Client: My target is a maltose O-acetyltransferase from the FCB group: MSSQFEQLGNKVLLRRPLNVVGAGNMRIGDASTVGKGSTLSAWKTTGLAMKGLIIGHDTHIGEYAHITCAHHIVIGNHVLTGRWITITDNAHGEYTAAMLECPPIDRPITSKGAVIIGDKVWLGDKVTILSGVTIGDQAIVGANAVVTSDVPSRAIVAGNPARIIKVLED

My starting design is an 82-residue minibinder: SEEELDRKAREFVRNIRSAEGSPEAAALLRELFESLGISVSDKDIEGLAELMLIQRAMLDEEDFFSFAREFIRFFISLRASQ

Predicted complex (target, then binder):
């Protein structure tokens, strides 16, 4: 497993069972962890440019995470996530009237852009981060939140869809 | 220590269970941060108190305890990294 990654830092802990698809498109920094039962995918599917899944150093991904990259996902340093998180830069199709006549599984996979998560971010349990979202440094995302829009640095967000509760002072 | 973290979280969850709104939650949260030696502005306390009340309403008791415990761990870790 370790020899298949584009880059795997020192003291990285990948807890088993772990499903990894496309490790050659993944970089994981020193001292980071991925909890058991997780899935990491970085697979070129529909002509999207594959820039890869990048996880920084000292970042701790919880158990049963699903991180699915079709284009680009960056998770910074000193990030802490809860269990059962979902981070994806893609989805099946657009929701147009014409597309809705097509079964979801047959719709082409699309992306609204990269997902970028900054440093020292805390994601609670069961958080979902959707395509094209940037989460600034030191943001806090409450448990069960669904993040559909950018989160400023030092912001506290919660809910589905996530809304800004407050931006913390420096 | 992990034992102190658990104790702080259990106490906080017990006390906030009966808080009626943001002022009470903010007061409890201020006491928690003071006991941890963490300095947080009154404005930031208000936002964090709102988060705690939202999470209390959304999570069952076990999950809220887990959230509170990790909340404390996160702020301790953030202080140490400064």
């Amino acid at each position: 497993m370790s020899s298949q990654f584009e880059q795997l830092g020192n003291k990285v802990l990948l807890r088993r069972p772990l499903n990894v698809v496309g490790a050659g498109n993944m970089r994981i920094g020193d001292a980071s962890t991925v909890g058991k039962g997780s899935t990491l995918s970085a697979w070129k599917t529909t002509g999207l440019a594959m820039k890869g899944l990048i996880i920084g150093h000292d970042t701790h991904i919880g158990e049963y995470a699903h991180i699915t990259c079709a284009h680009h996902i960056v998770i910074g340093n000193h990030v802490l996530t809860g269990r059962w998180i979902t981070i994806t830069d893609n989805a099946h199709g657009e929701y147009t009237a014409a597309m809705l006549e097509c079964p979801p599984i047959d719709r082409p996979i699309t992306s609204k852009g990269a997902v970028i998560i900054g440093d020292k971010v805390w994601l609670g349990d069961k958080v979902t981060i959707l395509s094209g979202v940037t989460i600034g440094d030191q943001a806090i995302v409450g448990a069960n939140a669904v993040v559909t829009s950018d989160v400023p640095s030092r912001a506290i967000v919660a809910g589905n869809p996530a809304r800004i509760i407050k931006v913390l002072e420096d | 220590s992990e034992e102190e973290l658990d104790r702080k979280a259990r106490e906080f969850v017990r006390n906030i269970r009966s808080a009626e709104g943001s002022p009470e939650a903010a007061a409890l949260l201020r006491e928690l941060f003071e006991s941890l030696g963490i300095s947080v502005s009154d404005k930031d306390i208000e936002g964090l108190a709102e988060l705690m009340l939202i999470q209390r309403a959304m999570l069952d008791e076990e999950d809220f305890f887990s959230f509170a415990r990790e909340f404390i761990r996160f702020f301790i870790s953030l202080r140490a990294s400064q």

Where do they meet?

Consultant: The binder's helix 3 lies against the target's Ala143, Ile156, Ile165, Leu168 and Glu169, while helix 4 covers the target's Lys120, Trp122 and Ile140. All structures and binding outcomes here are a model's predictions, with nothing measured.

Client: The binder's Asp44, on helix 3, touches the target's Leu168 and Glu169, hydrogen bonding to the latter's backbone. What does Asp44Asn do?

Consultant: It is predicted to strengthen binding, and it is kept. Asparagine preserves those contacts without placing a negative charge near Glu169, so the gain probably comes from relieving repulsion.

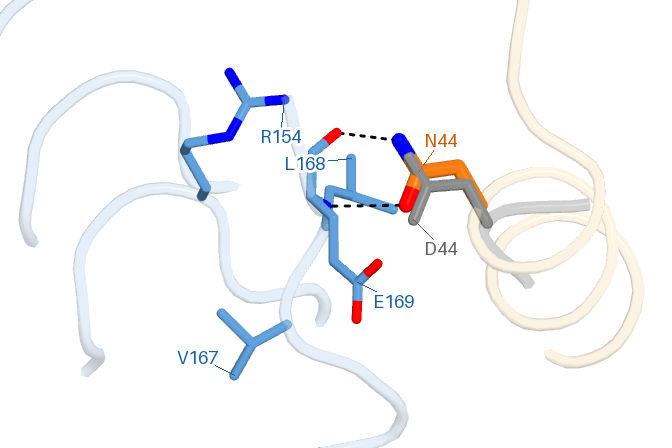
Asp44Asn beside the target's Leu168 and Glu169, with the old side chain gray, the new one orange and target residues blue. Here and below, any dashes link polar atoms that lie close in one sampled model; the text goes by what most predictions agree on, which may be fewer bonds.

Client: Ser77, on helix 4, has no lasting contact with the target. How about Ser77Met?

Consultant: This mutant outperforms the best design so far in silico and takes its place. Methionine reaches the target's His78 and Leu80, likely burying surface that serine is too short to cover.

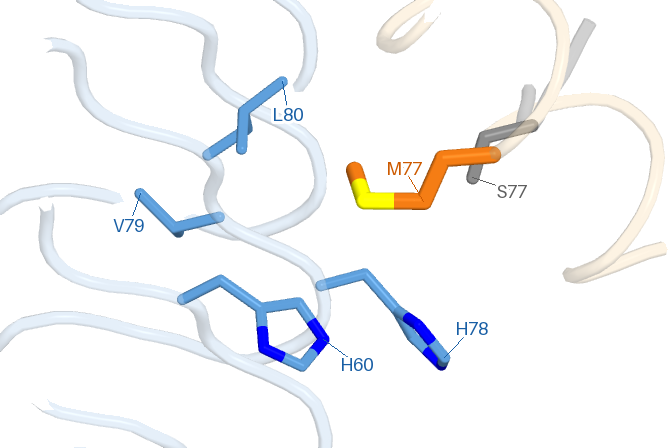
Ser77Met with the target's His78 and Leu80.

Client: Lys43, on helix 3, forms a salt bridge with the target's Glu169. What happens with Lys43Val?

Consultant: The change is computed to be unfavorable, so lysine stays. Valine still touches Glu169 but cannot pair with its charge, which probably explains the loss.

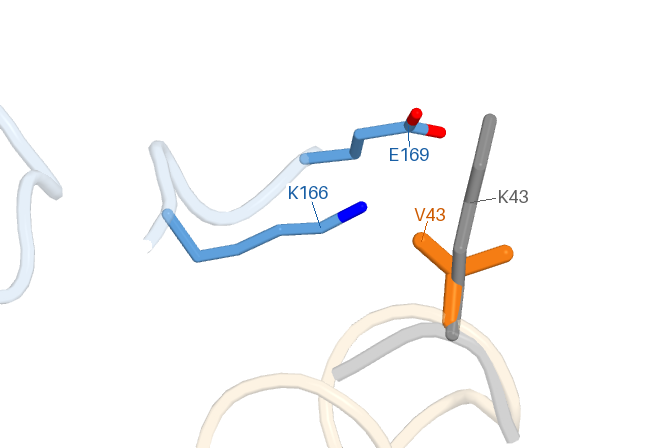
Lys43Val near the target's Lys166 and Glu169.

Client: And Asn44Val? The binder's asparagine rests against the target's Leu168 and Glu169, with that backbone hydrogen bond.

Consultant: The mutant is predicted to bind much more weakly, and asparagine remains. Valine keeps only the Leu168 contact. Elsewhere, the binder's Glu46 gains a salt bridge to the target's Lys166, while its Glu70 leaves the target's Trp122. Removing the charge at position 44 seems to help only if the hydrogen bond survives.

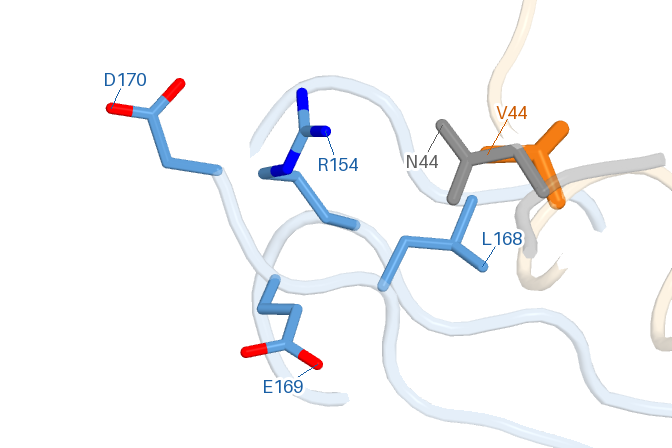
Asn44Val alongside the target's Leu168 and Glu169.

Client: Gln55, on helix 3, touches the target's Gly142 and Ala143 and hydrogen bonds to the Ala143 backbone. What about Gln55Asn?

Consultant: It underperforms in silico and is dropped. Asparagine touches Ala143 but loses Gly142 and the hydrogen bond, presumably because it is one carbon shorter. New contacts from the binder's Met58 and Asp63 to the target's Asn144 and Arg83, respectively, do not compensate.

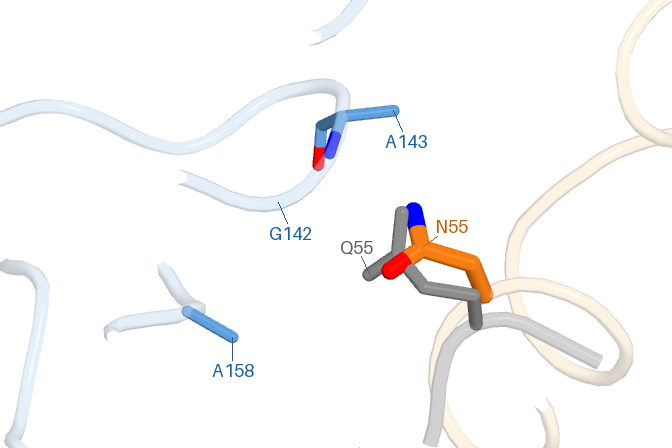
Gln55Asn with the target's Gly142 and Ala143.

Client: Ser81, near the end of helix 4, touches the target's His78. How does Ser81Gln fare?

Consultant: It is predicted to weaken binding and is not kept. Glutamine adds a hydrogen bond to His78, while the binder's Met77 loses the target's Leu80. The new bond may not repay the cost of drawing a polar group out of water.

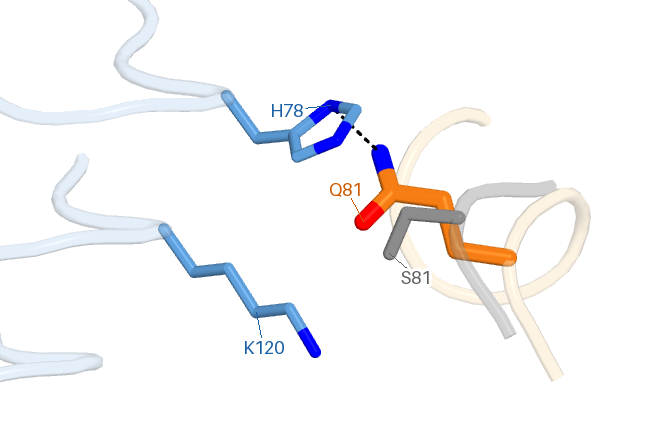
Ser81Gln near the target's His78 and Lys120.

Client: What about Ser81Leu, replacing that same serine against His78?

Consultant: This mutant is predicted to bind much more tightly and becomes the best design so far. Leucine meets the target's His78 and Lys120, probably fitting against the ring and the lysine's hydrocarbon stem. The binder's Met77 loses Leu80 here too, so that loss alone is unlikely to explain the glutamine result.

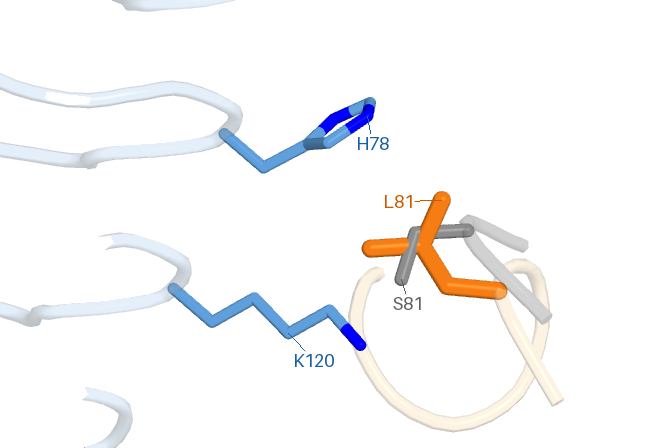
Ser81Leu near the target's His78 and Lys120.

Client: With the binder's Leu81 against the target's His78 and Lys120, what does Leu81Met do?

Consultant: It is computed to be unfavorable, so leucine stays. Methionine has the same partners, leaving the difference unexplained by contacts. Its flexible, unbranched chain may cost more to hold in place.

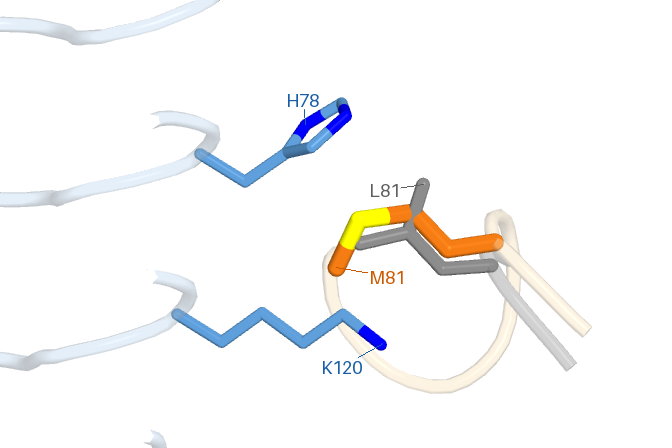
Leu81Met with the target's His78 and Lys120.

Client: Phe74, on helix 4, sits among the target's Leu80, Lys120, Val121, Trp122 and Ile140. What about Phe74Tyr?

Consultant: The change is predicted to strengthen binding and is carried forward. Tyrosine gives up Leu80 and Val121, keeps the others and hydrogen bonds to the Lys120 backbone. Its hydroxyl likely adds a polar anchor while the ring continues to pack.

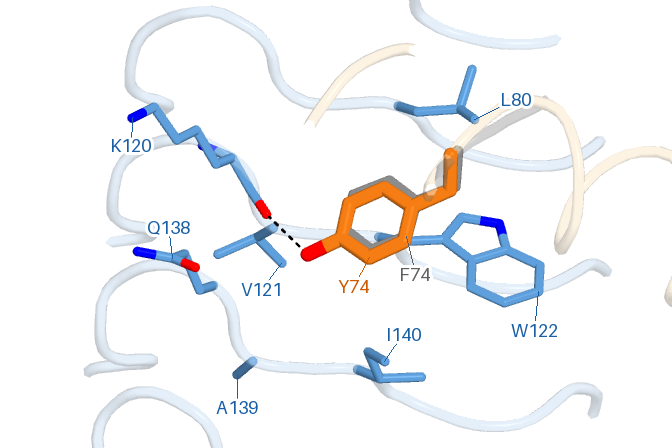
Phe74Tyr among the target's Lys120, Trp122 and Ile140.

Client: Back at the binder's Gln55, which meets the target's Gly142 and bonds to the Ala143 backbone, how does Gln55Glu compare?

Consultant: Predicted binding is essentially unchanged, and glutamine is retained. Glutamate keeps both contacts and the hydrogen bond, and the binder's Met58 picks up Ala143. Taken with the asparagine mutant, this suggests that reach matters more than charge here.

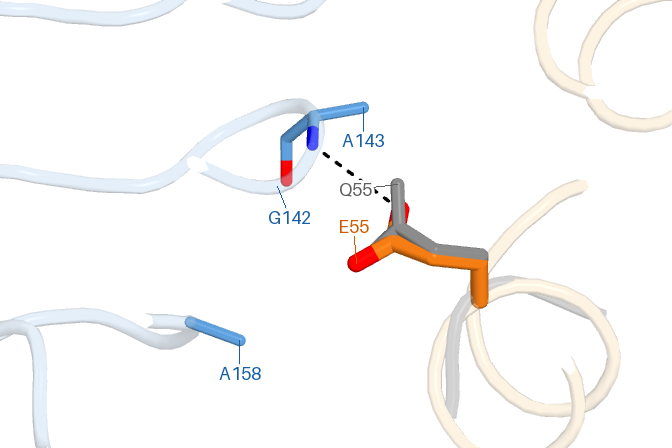
Gln55Glu beside the target's Gly142 and Ala143.

Client: The binder's Tyr74 touches the target's Lys120, Trp122 and Ile140 and bonds to the Lys120 backbone. What happens with Tyr74Ile?

Consultant: It underperforms by a wide margin in silico, so tyrosine stays. Isoleucine touches only the target's Leu80 and Trp122, with no hydrogen bond. The binder's Met77 and Leu81 also lose the target's His78, and the binder's Leu78 loses Lys120. The aromatic ring seems to help seat this whole stretch of helix.

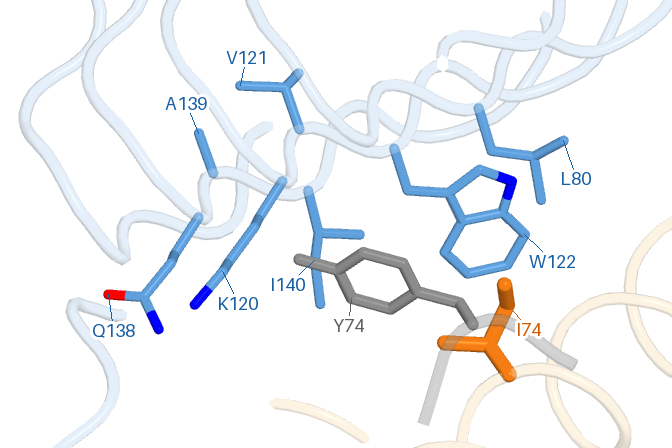
Tyr74Ile among the target's Leu80, Lys120, Trp122 and Ile140.

Client: Phe71, also on helix 4, leans on the target's Trp122. And Phe71Ile?

Consultant: That is computed to be strongly unfavorable and is discarded. Isoleucine still touches Trp122, so the contacts alone do not account for it. A broad, flat ring may fit against tryptophan better than a smaller, branched side chain.

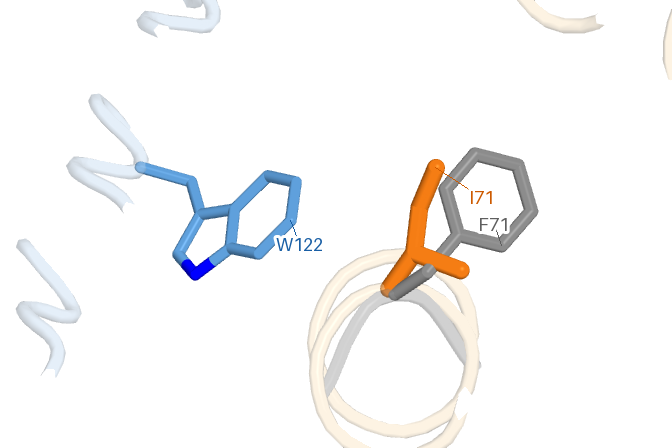
Phe71Ile next to the target's Trp122.

Client: Leu48, on helix 3, lies against the target's Ile156. What does Leu48Gln do?

Consultant: It is predicted to weaken binding sharply, and leucine remains. Glutamine only grazes the target's Ile156 and Leu168. A polar amide is probably a poor match for these nonpolar side chains, which offer it no hydrogen bonds.

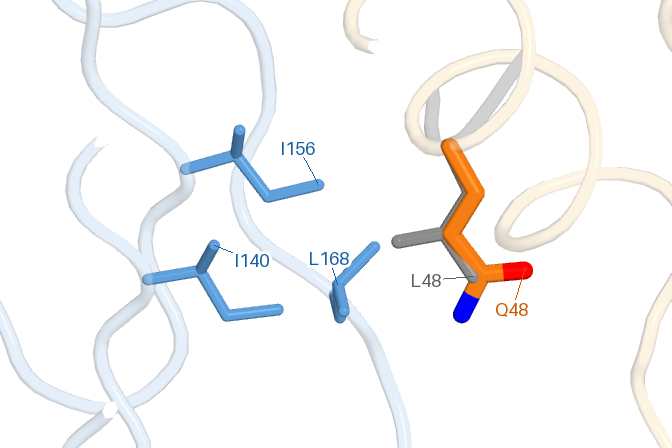
Leu48Gln with the target's Ile140, Ile156 and Leu168.

Client: Ile54, on the same helix, contacts the target's Ile165. How about Ile54Met?

Consultant: The mutant is about level with the best design so far in silico, so isoleucine stays. Methionine also rests on Ile165, suggesting that either nonpolar shape serves.

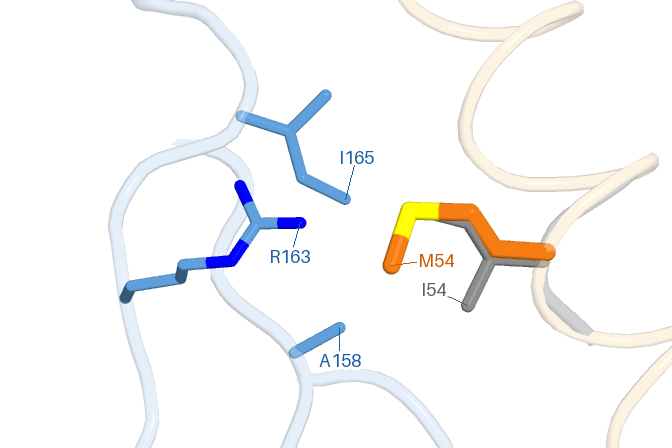
Ile54Met near the target's Ala158, Arg163 and Ile165.

Client: And Leu81Ile, where the binder's leucine touches the target's His78 and Lys120?

Consultant: It makes little difference to predicted binding, and leucine is retained. Isoleucine keeps both partners, consistent with a preference for a branched, nonpolar side chain.

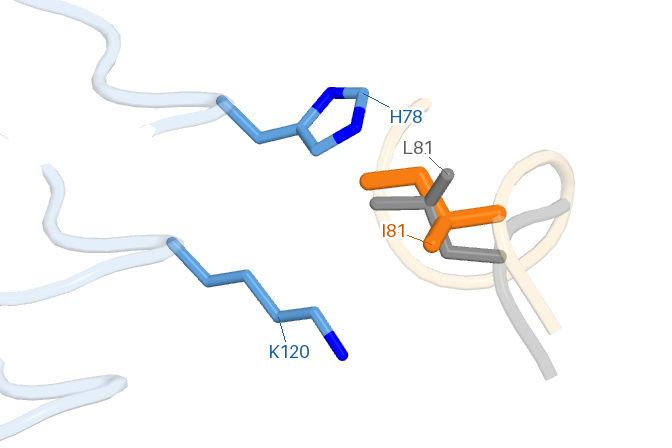
Leu81Ile beside the target's His78 and Lys120.

Client: Which design comes out best overall?

Consultant: The one carrying Asp44Asn, Phe74Tyr, Ser77Met and Ser81Leu, which is predicted to bind much more tightly than the start, with a confidently modelled interface. Its sequence is: SEEELDRKAREFVRNIRSAEGSPEAAALLRELFESLGISVSDKNIEGLAELMLIQRAMLDEEDFFSFAREFIRYFIMLRALQ

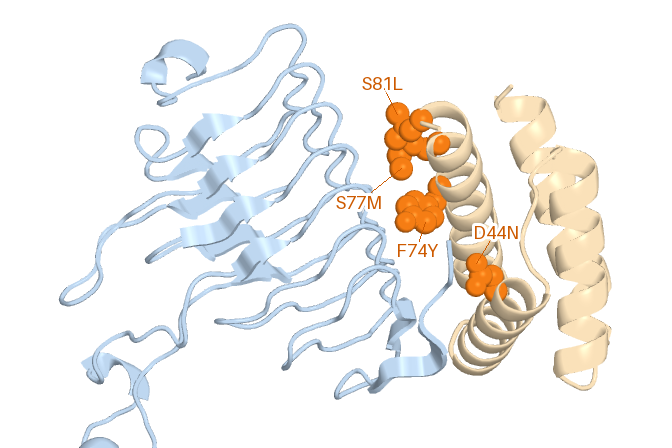
The final complex, with the target pale blue, the binder pale orange and the side chains that differ from the start as orange spheres.

Client: So what does this target want from a binder?

Consultant: On helix 4, the predictions favor aromatic rings at positions 71 and 74 against the target's Trp122, with tyrosine at 74 bonding to the Lys120 backbone. Near the target's His78 and Lys120, they favor methionine at binder position 77 and leucine or isoleucine at 81.

On helix 3, they favor lysine at 43 and a neutral hydrogen bonding residue at 44, both facing the target's Glu169. Binder positions 48 and 54 suit nonpolar side chains over the target's Ile156 and Ile165, and position 55 appears to need the length of glutamine or glutamate to bond to the target's Ala143 backbone.

They argue against swapping either ring for isoleucine, putting glutamine at 48 or 81, shortening residue 55, placing a negative charge at 44, or giving up the polar contacts at 43 and 44 for valine.